The surface covered by this binder was a largely helical patch on ComR, an HTH-type transcriptional repressor from Armatimonadota, where leucines and tryptophans formed a nonpolar floor bordered by arginines.

The target sequence was: MSDAGGRERLLVAARNLFPRSSYAEVGVAQLLEEAGVKAPTLYYHFGDKEGLFVAHVEQELGSLGAHLRLLAQTHNSLQAALADLASALAEFTAVDLEGALEAGRKMRKPSHQERIQESYVRNVFEPIASLLQSAMDRGEMRREPAGRLVVLFQSGALQLCSGRSDLAGRAPSDWWAETFVRAFAAR

The starting design, a 68-residue minibinder, was: SDEEDELESYVEIGKDLAAVTEQNTPEGLKFLKDGIQMLKKLGSPEFLKRIAEKVNNPVVIEMYKEVV

Computed backbone of the complex, before any changes:
């Protein structure tokens, strides 16, 4: 039983359990049983359930961030890039993004709050903000505070596109990207 | 003005939500409700009211009353 093996098994357990239940509903005993490890392994690697959750969020948002950055660079049209970003956000179920941010604001350790916020900013906010800011700089979009645009775009992807495969014969992410671009087109 | 441009953008989104929605199905009404709830979270009550008035769609107006 190596420490490295136990650490990875706990992260796998976190990936299996946290998306299916709220943070509060997932118990330490469930995590240990799912991972096949004893409590000292969790304590040594993560400190507590909160530390394991933070590490889980960082791992999953890191993977999402790499994916969003690639998608943002792959297309030669703003709308096509946004459609792919919306689809990636809508299909991302490893972390309840809005729930994790809310849980992060309530965490006992300030360092845990900071790690979740930094992970979100680096991996979700920045890829979207950079794409939108570049479009504004090129004159393709009306200049707006990027933060407000990112929050609106992200919210539409999560609330309008998640859990839906069809919207009047279209992919919901295609519809949302088109709607967003039209609403903020340069005049 | 910048405030009027922002309102126009949110009104455009509201119109597109109403236009794409099959209001005679539970799925379409849920989609519209989710969209109105999104706008409520992101805008002020004044923006939501102005959106409902300018979209001028009976279902949107009724949903505005429900979520406000």
């Amino acid at each position: 039983m190596s420490d490295a093996g136990g650490r990875e098994r706990l992260l796998v357990a976190a990936r299996n359990l946290f998306p299916r239940s709220s943070y509060a509903e997932v118990g330490v005993a469930q995590l240990l049983e799912e991972a096949g490890v004893k409590a000292p392994t969790l304590y040594y690697h993560f400190g507590d359930k909160e530390g394991l959750f933070v590490a889980h969020v960082e791992q999953e948002l890191g993977s999402l961030g790499a994916h969003l950055r690639l998608l943002a660079q792959t297309h030669n049209s703003l709308q096509a890039a946004l459609a792919d970003l919306a689809s990636a956000l809508a299909e991302f179920t490893a972390v309840d993004l809005e729930g994790a941010l809310e849980a992060g604001r309530k965490m006992r350790k300030p360092s845990h709050q900071e790690r979740i916020q930094e992970s979100y900013v680096r991996n979700v906010f920045e890829p979207i903000a950079s794409l939108l800011q570049s479009a504004m700089d090129r004159g393709e979009m009306r200049r707006e505070p990027a933060g407000r645009l990112v929050v609106l775009f992200q919210s539409g992807a999560l609330q309008l596109c998640s859990g839906r495969s069809d919207l009047a014969g279209r992919a919901p992410s295609d519809w949302w990207a088109e709607t967003f671009v039209r609403a903020f087109a340069a005049r | 003005s910048d405030e009027e441009d922002e309102l126009e953008s949110y009104v455009e989104i509201g119109k597109d939500l109403a236009a794409v929605t099959e209001q005679n199905t539970p799925e379409g009404l849920k989609f519209l409700k989710d969209g109105i709830q999104m706008l409520k979270k992101l805008g002020s009550p004044e923006f939501l009211k102005r959106i409902a008035e300018k979209v001028n769609n009976p279902v949107v107006i009724e949903m505005y009353k429900e979520v406000v």

The binder's first helix ran from target Arg142 past Ala183 and Thr179 to Trp175, while its second lay across target Leu152, Leu160 and Arg164. All structures and binding effects described here were computed, and none was measured.

The first step was G43L, at a binder loop glycine that had no persistent contact with the target. The predicted consequence was much poorer binding. The variant could not be placed reliably on the target, and the contacts offered no explanation. Possibly the loop, in this sequence context, had trouble accommodating a leucine. The starting sequence remained the working design.

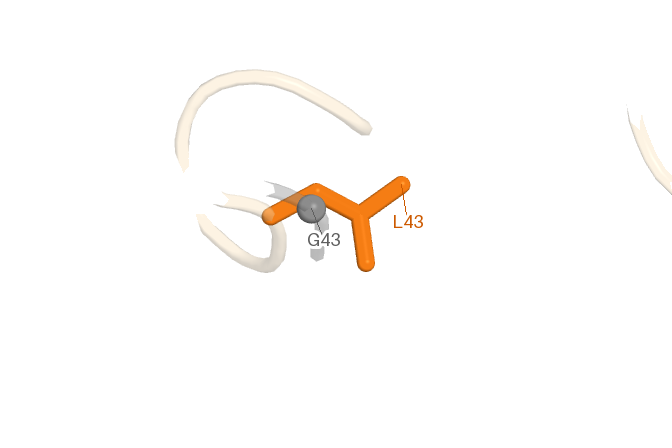
G43L is overlaid on the earlier pose, with the old residue in gray and the new in orange; target residues, blue in these close-ups, are too distant to appear. These views use one predicted model apiece and draw its polar contacts as dashes; the text follows the consensus of the predictions, so the two can differ.

Next came I13F/L17V, both in the first helix, where Ile13 rested against target Trp176, Thr179 and Ala183, and Leu17 against Trp175. Compared with the working design, this variant lost heavily on predicted affinity and was dropped. No trustworthy bound arrangement emerged. Phenylalanine may have crowded one site while valine underfilled the other, but this step could not separate the two.

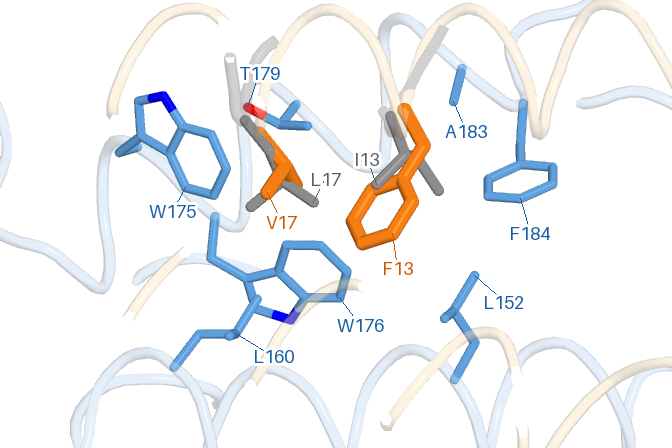
I13F/L17V is shown with target residues including Trp175, Trp176, Thr179 and Ala183.

L17P/K41G replaced the same leucine on target Trp175, along with binder Lys41, which only grazed target Gln159. This sequence was predicted to bind far more loosely and was set aside. Its position on the target was uncertain. Proline removes a backbone hydrogen bond donor and glycine adds flexibility, so either could have undermined an interface helix.

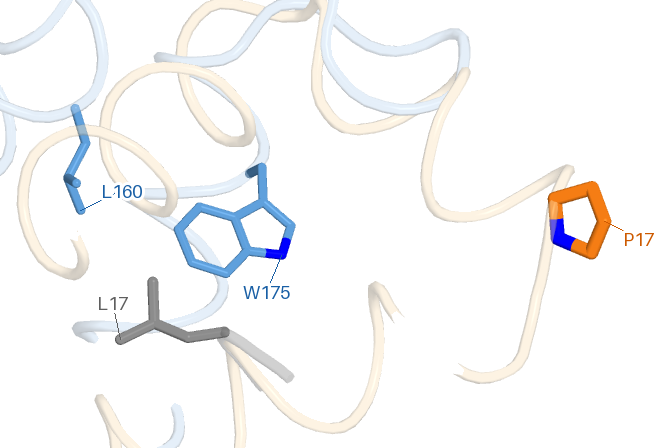
L17P is overlaid on the earlier pose beside target Leu160 and Trp175.

In D16H/L42A, the binder gave up Asp16, which touched target Thr179 and formed a salt bridge with Arg182, and Leu42, which leaned on target Leu152. Modelled binding held about level, and the working design was retained. His16 lay against Trp175, Thr179 and Arg182 and hydrogen-bonded to that arginine, while Ala42 made no lasting contact. Either both changes were tolerated, or a gain at one site offset a loss at the other.

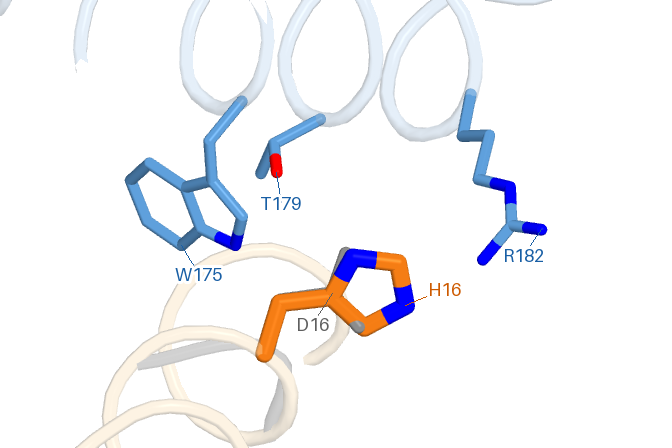
D16H is shown with target Trp175, Thr179 and Arg182.

D34Q neutralized a second-helix aspartate that formed a salt bridge with target Arg164. The computed effect on binding was negligible, and the change was not kept. Gln34 hydrogen-bonded to the same arginine, and binder Lys30 no longer sat close to that like charge. The hydrogen bond and the eased repulsion plausibly made up for the lost ion pair.

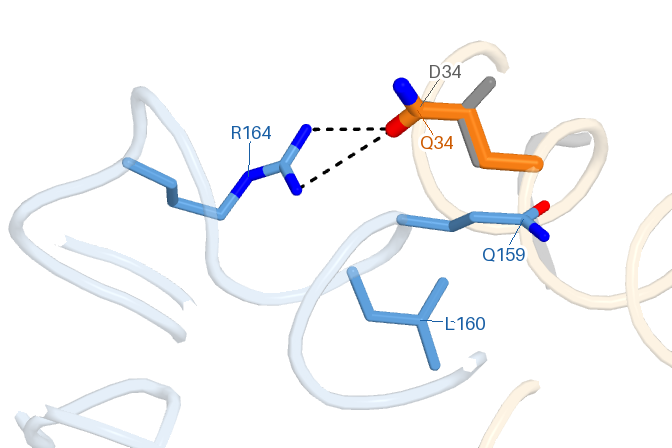
D34Q is shown with target Gln159, Leu160 and Arg164.

L17V was then tried alone, shortening the side chain that met target Trp175. Against the working design, it fell far behind in predicted affinity and was discarded. There was no dependable model of the complex, but this change was evidently enough to do serious harm without I13F. Valine has less reach than leucine and is less comfortable in a helix, and either property could have mattered.

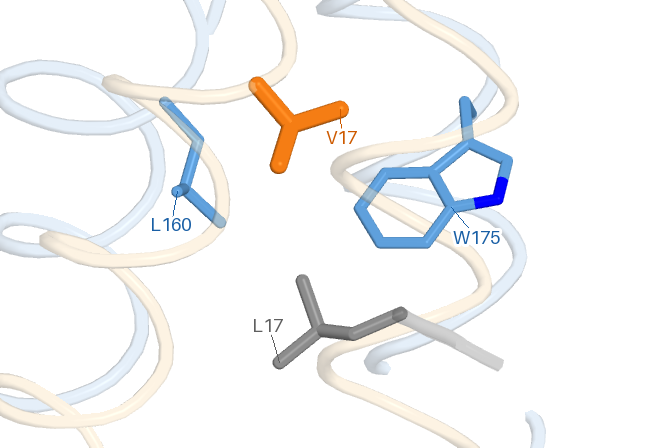
L17V is superimposed on the earlier pose near target Leu160 and Trp175.

E6D/F31E altered binder Glu6, which paired with target Arg148, and Phe31, whose ring sat among target Leu160, Arg164, Leu167 and Trp175. The resulting sequence was expected to bind more loosely and was not carried forward. Asp6 kept the salt bridge but lay near the like charge of target Glu144, and Glu31 retained only Arg164 and Leu167. Elsewhere, binder Val20 shifted from target Leu167 to Ala168, and binder Met38 picked up target Gly156. The cost may have come from the new repulsion, from a carboxylate in a mostly nonpolar site, or from both.

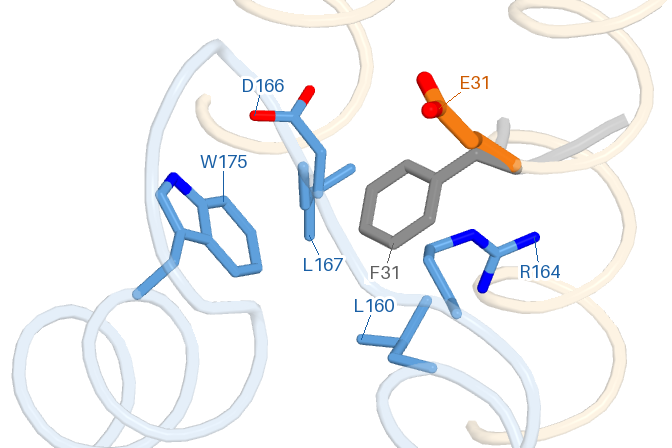
F31E is shown with target Leu160, Arg164, Asp166, Leu167 and Trp175.

S1N/E12I changed the binder's first residue, which had no stable partner on the target, and Glu12, which touched target Ala183. Predicted binding improved, and this became the working design. Asn1 stayed out of the interface, whereas Ile12 lay against both Arg182 and Ala183. Binder Asp16 also gained a contact with target Trp175 and a hydrogen bond to Thr179. A nonpolar side chain should suit alanine and the aliphatic stem of arginine, although neither change was tested alone.

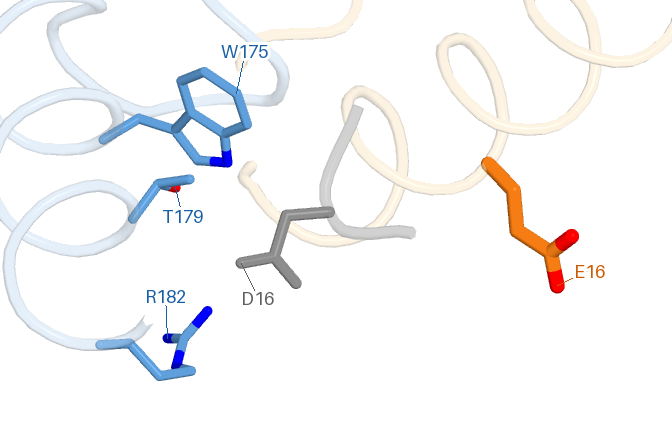
D16E is overlaid on the earlier pose beside target Trp175, Thr179 and Arg182.



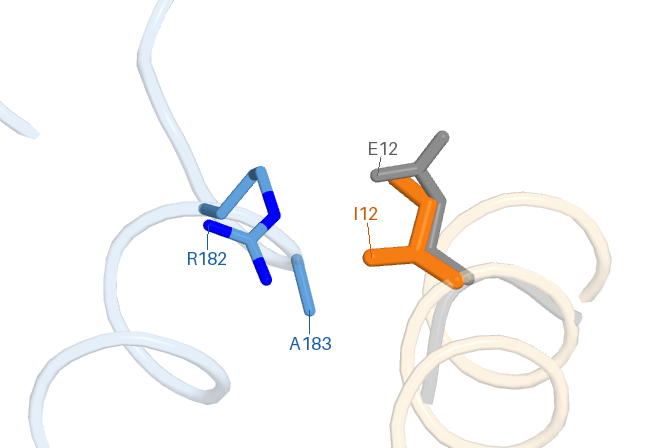
E12I is shown with target Arg182 and Ala183.

I51V removed a single carbon from a third-helix residue that did not engage the target. The result was better predicted binding, so the change joined S1N/E12I in the working design. Val51 did not engage the target either, leaving the gain unexplained by contacts. An adjustment in the packing of the binder's own helices was one possibility.

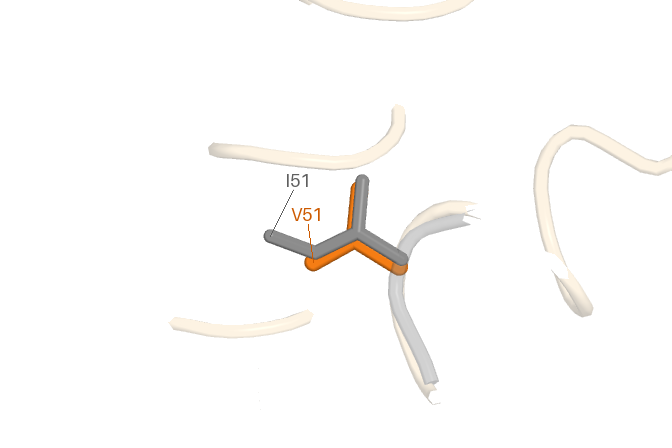
I51V is shown with no target residue near enough to draw.

Y10R/K41Y exchanged two binder residues with only glancing contacts, Tyr10 on target Leu152 and Lys41 on target Gln159. The variant lost badly to the working design on computed affinity and was left behind. It had no well-defined place on the target. Arginine may have been unwelcome beside a leucine on an already arginine-rich surface, or tyrosine too bulky at position 41, but such light contacts did not account for so large an effect.

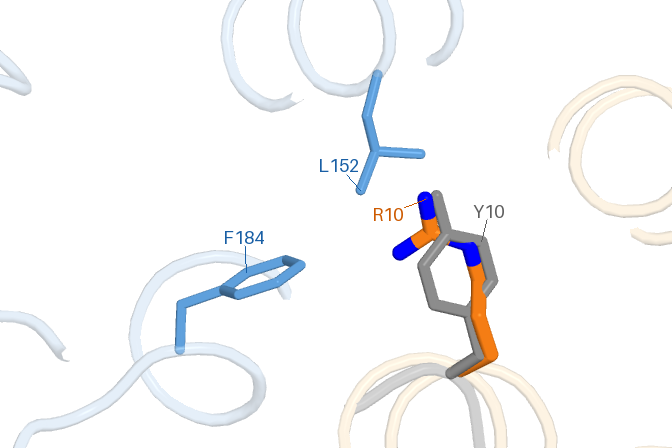
Y10R is overlaid on the earlier pose beside target Leu152 and Phe184.

G43L/V60F combined the loop leucine with a larger side chain in the fourth helix; neither Gly43 nor Val60 was in regular contact with the target. This sequence was predicted to bind more tightly, and both changes entered the working design. Leu43 and Phe60 also stayed off the interface, which suggested an effect within the binder. G43L had been very damaging alone in the starting sequence, so its effect apparently depended on context, supplied by Phe60, the changes already adopted, or both.

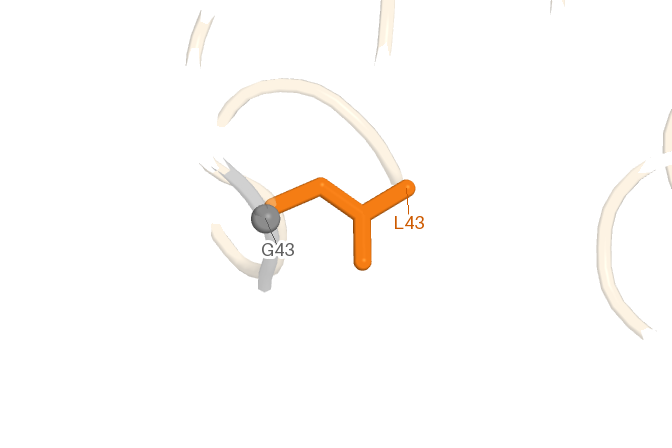
G43L is shown with no target residue within drawing distance.

L17Q/L42E put polar side chains in place of the binder leucines that covered target Trp175 and Leu152. Modelled binding worsened sharply, and the pair was rejected. No bound geometry could be assigned with confidence. Burying an amide or a carboxylate against nonpolar groups is costly, which could explain the loss at either site. Like valine and proline before it, glutamine probably could not reproduce the fit of Leu17.

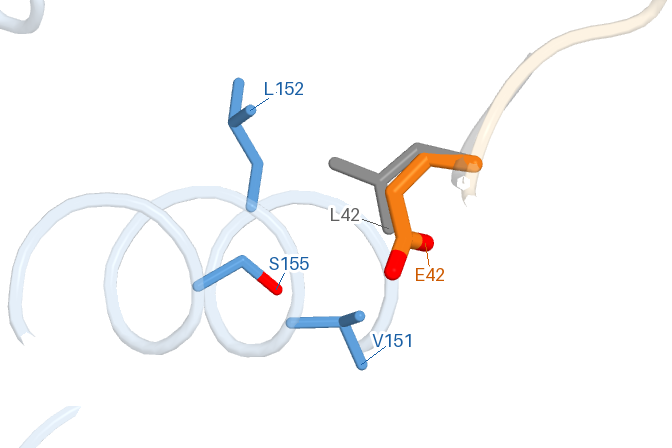
L42E is superimposed on the earlier pose near target Val151, Leu152 and Ser155.

D5E/F31I involved both interface helices. In the working design, Asp5 touched target Arg142, made a backbone hydrogen bond to it and formed a salt bridge with Arg187, while Phe31 still met target Leu160, Arg164, Leu167 and Trp175. Predicted binding came out about the same, and neither change was adopted. Glu5 lay against Arg142 and formed its salt bridge there instead. Ile31 kept only Arg164 and Leu167, and binder Val20 lost its contact with Leu167. Since Glu31 had given up the same partners, the earlier setback may have owed more to charge than to the missing ring, though both comparisons involved a second change.

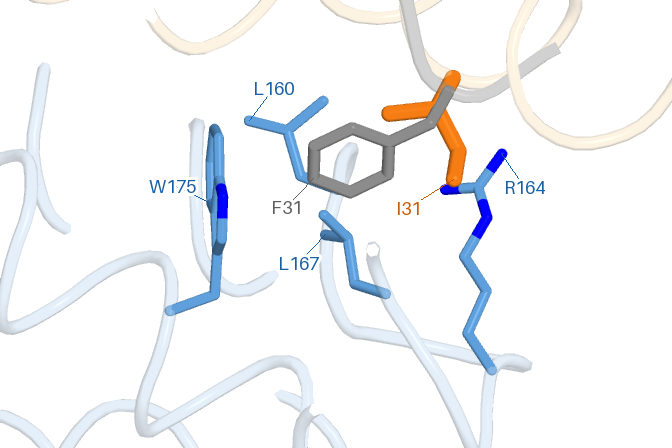
F31I is shown with target Leu160, Arg164, Leu167 and Trp175.

I13Y placed an aromatic ring where binder Ile13 fitted against target Trp176, Thr179 and Ala183. Relative to the working design, predicted affinity dropped steeply, and the change was not kept. The variant settled into no reliable complex. Together with the I13F/L17V result, this suggested a site with room for a compact aliphatic side chain but not for a ring.

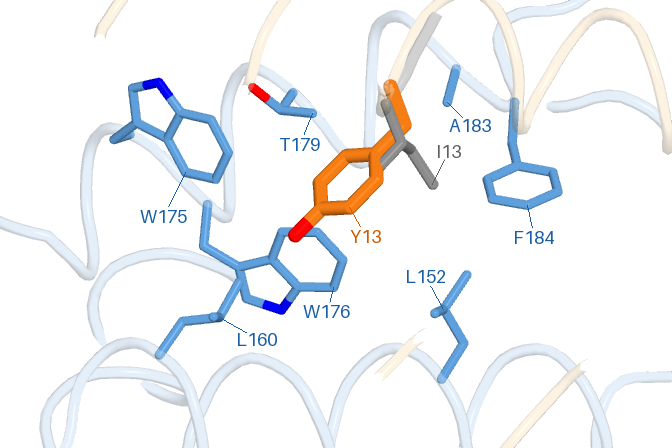
I13Y is overlaid on the earlier pose among target residues including Trp176, Thr179, Ala183 and Phe184.

The best design overall carried S1N/E12I/G43L/I51V/V60F. It was predicted to bind far better than the start, and its interface was modelled with confidence.

Its sequence was: NDEEDELESYVIIGKDLAAVTEQNTPEGLKFLKDGIQMLKKLLSPEFLKRVAEKVNNPVFIEMYKEVV

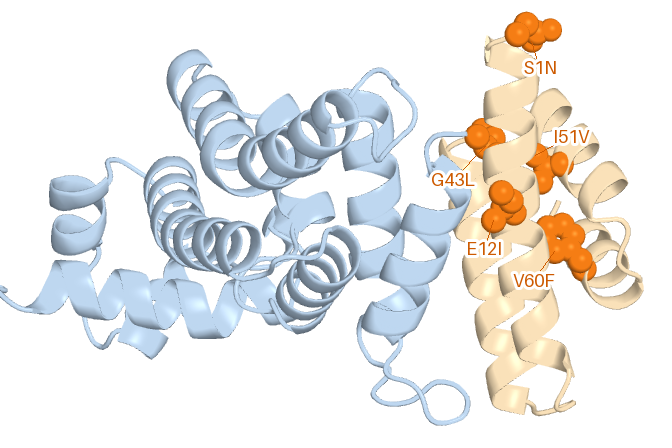
The whole final complex is shown with the target in pale blue, the binder in pale orange and the side chains that differ from the start as orange spheres.

One further comparison, made just before S1N/E12I, was D16E/Y64E. It lengthened the binder aspartate that met target Thr179 and Arg182 and replaced Tyr64, a fourth-helix residue away from the interface. Predicted binding was far worse than for the starting design, with no reliable complex, and the pair was dropped. The longer acid may have fitted poorly, or losing the tyrosine may have unsettled the binder's fold.

On this target, the predictions favored a first helix presenting aliphatic side chains: Ile13 against target Trp176, Thr179 and Ala183, Leu17 against Trp175, and probably Ile12 against Arg182 and Ala183. Binder Tyr10, Val20, Phe31, Met38 and Leu42 completed the nonpolar face, with isoleucine at 31 and alanine at 42 each tolerated alongside another change. Around the rim, the models favored acidic or hydrogen-bonding partners for the target's arginines, with Asp5 and Ser9 at Arg142, Asp16 at Arg182 and Asp34 at Arg164. Away from the interface they preferred Val51, and Leu43 together with Phe60. They disfavored an aromatic ring at 13, every replacement tried at 17, and the variants that brought new charge onto the nonpolar floor or put proline and glycine into the interface helices.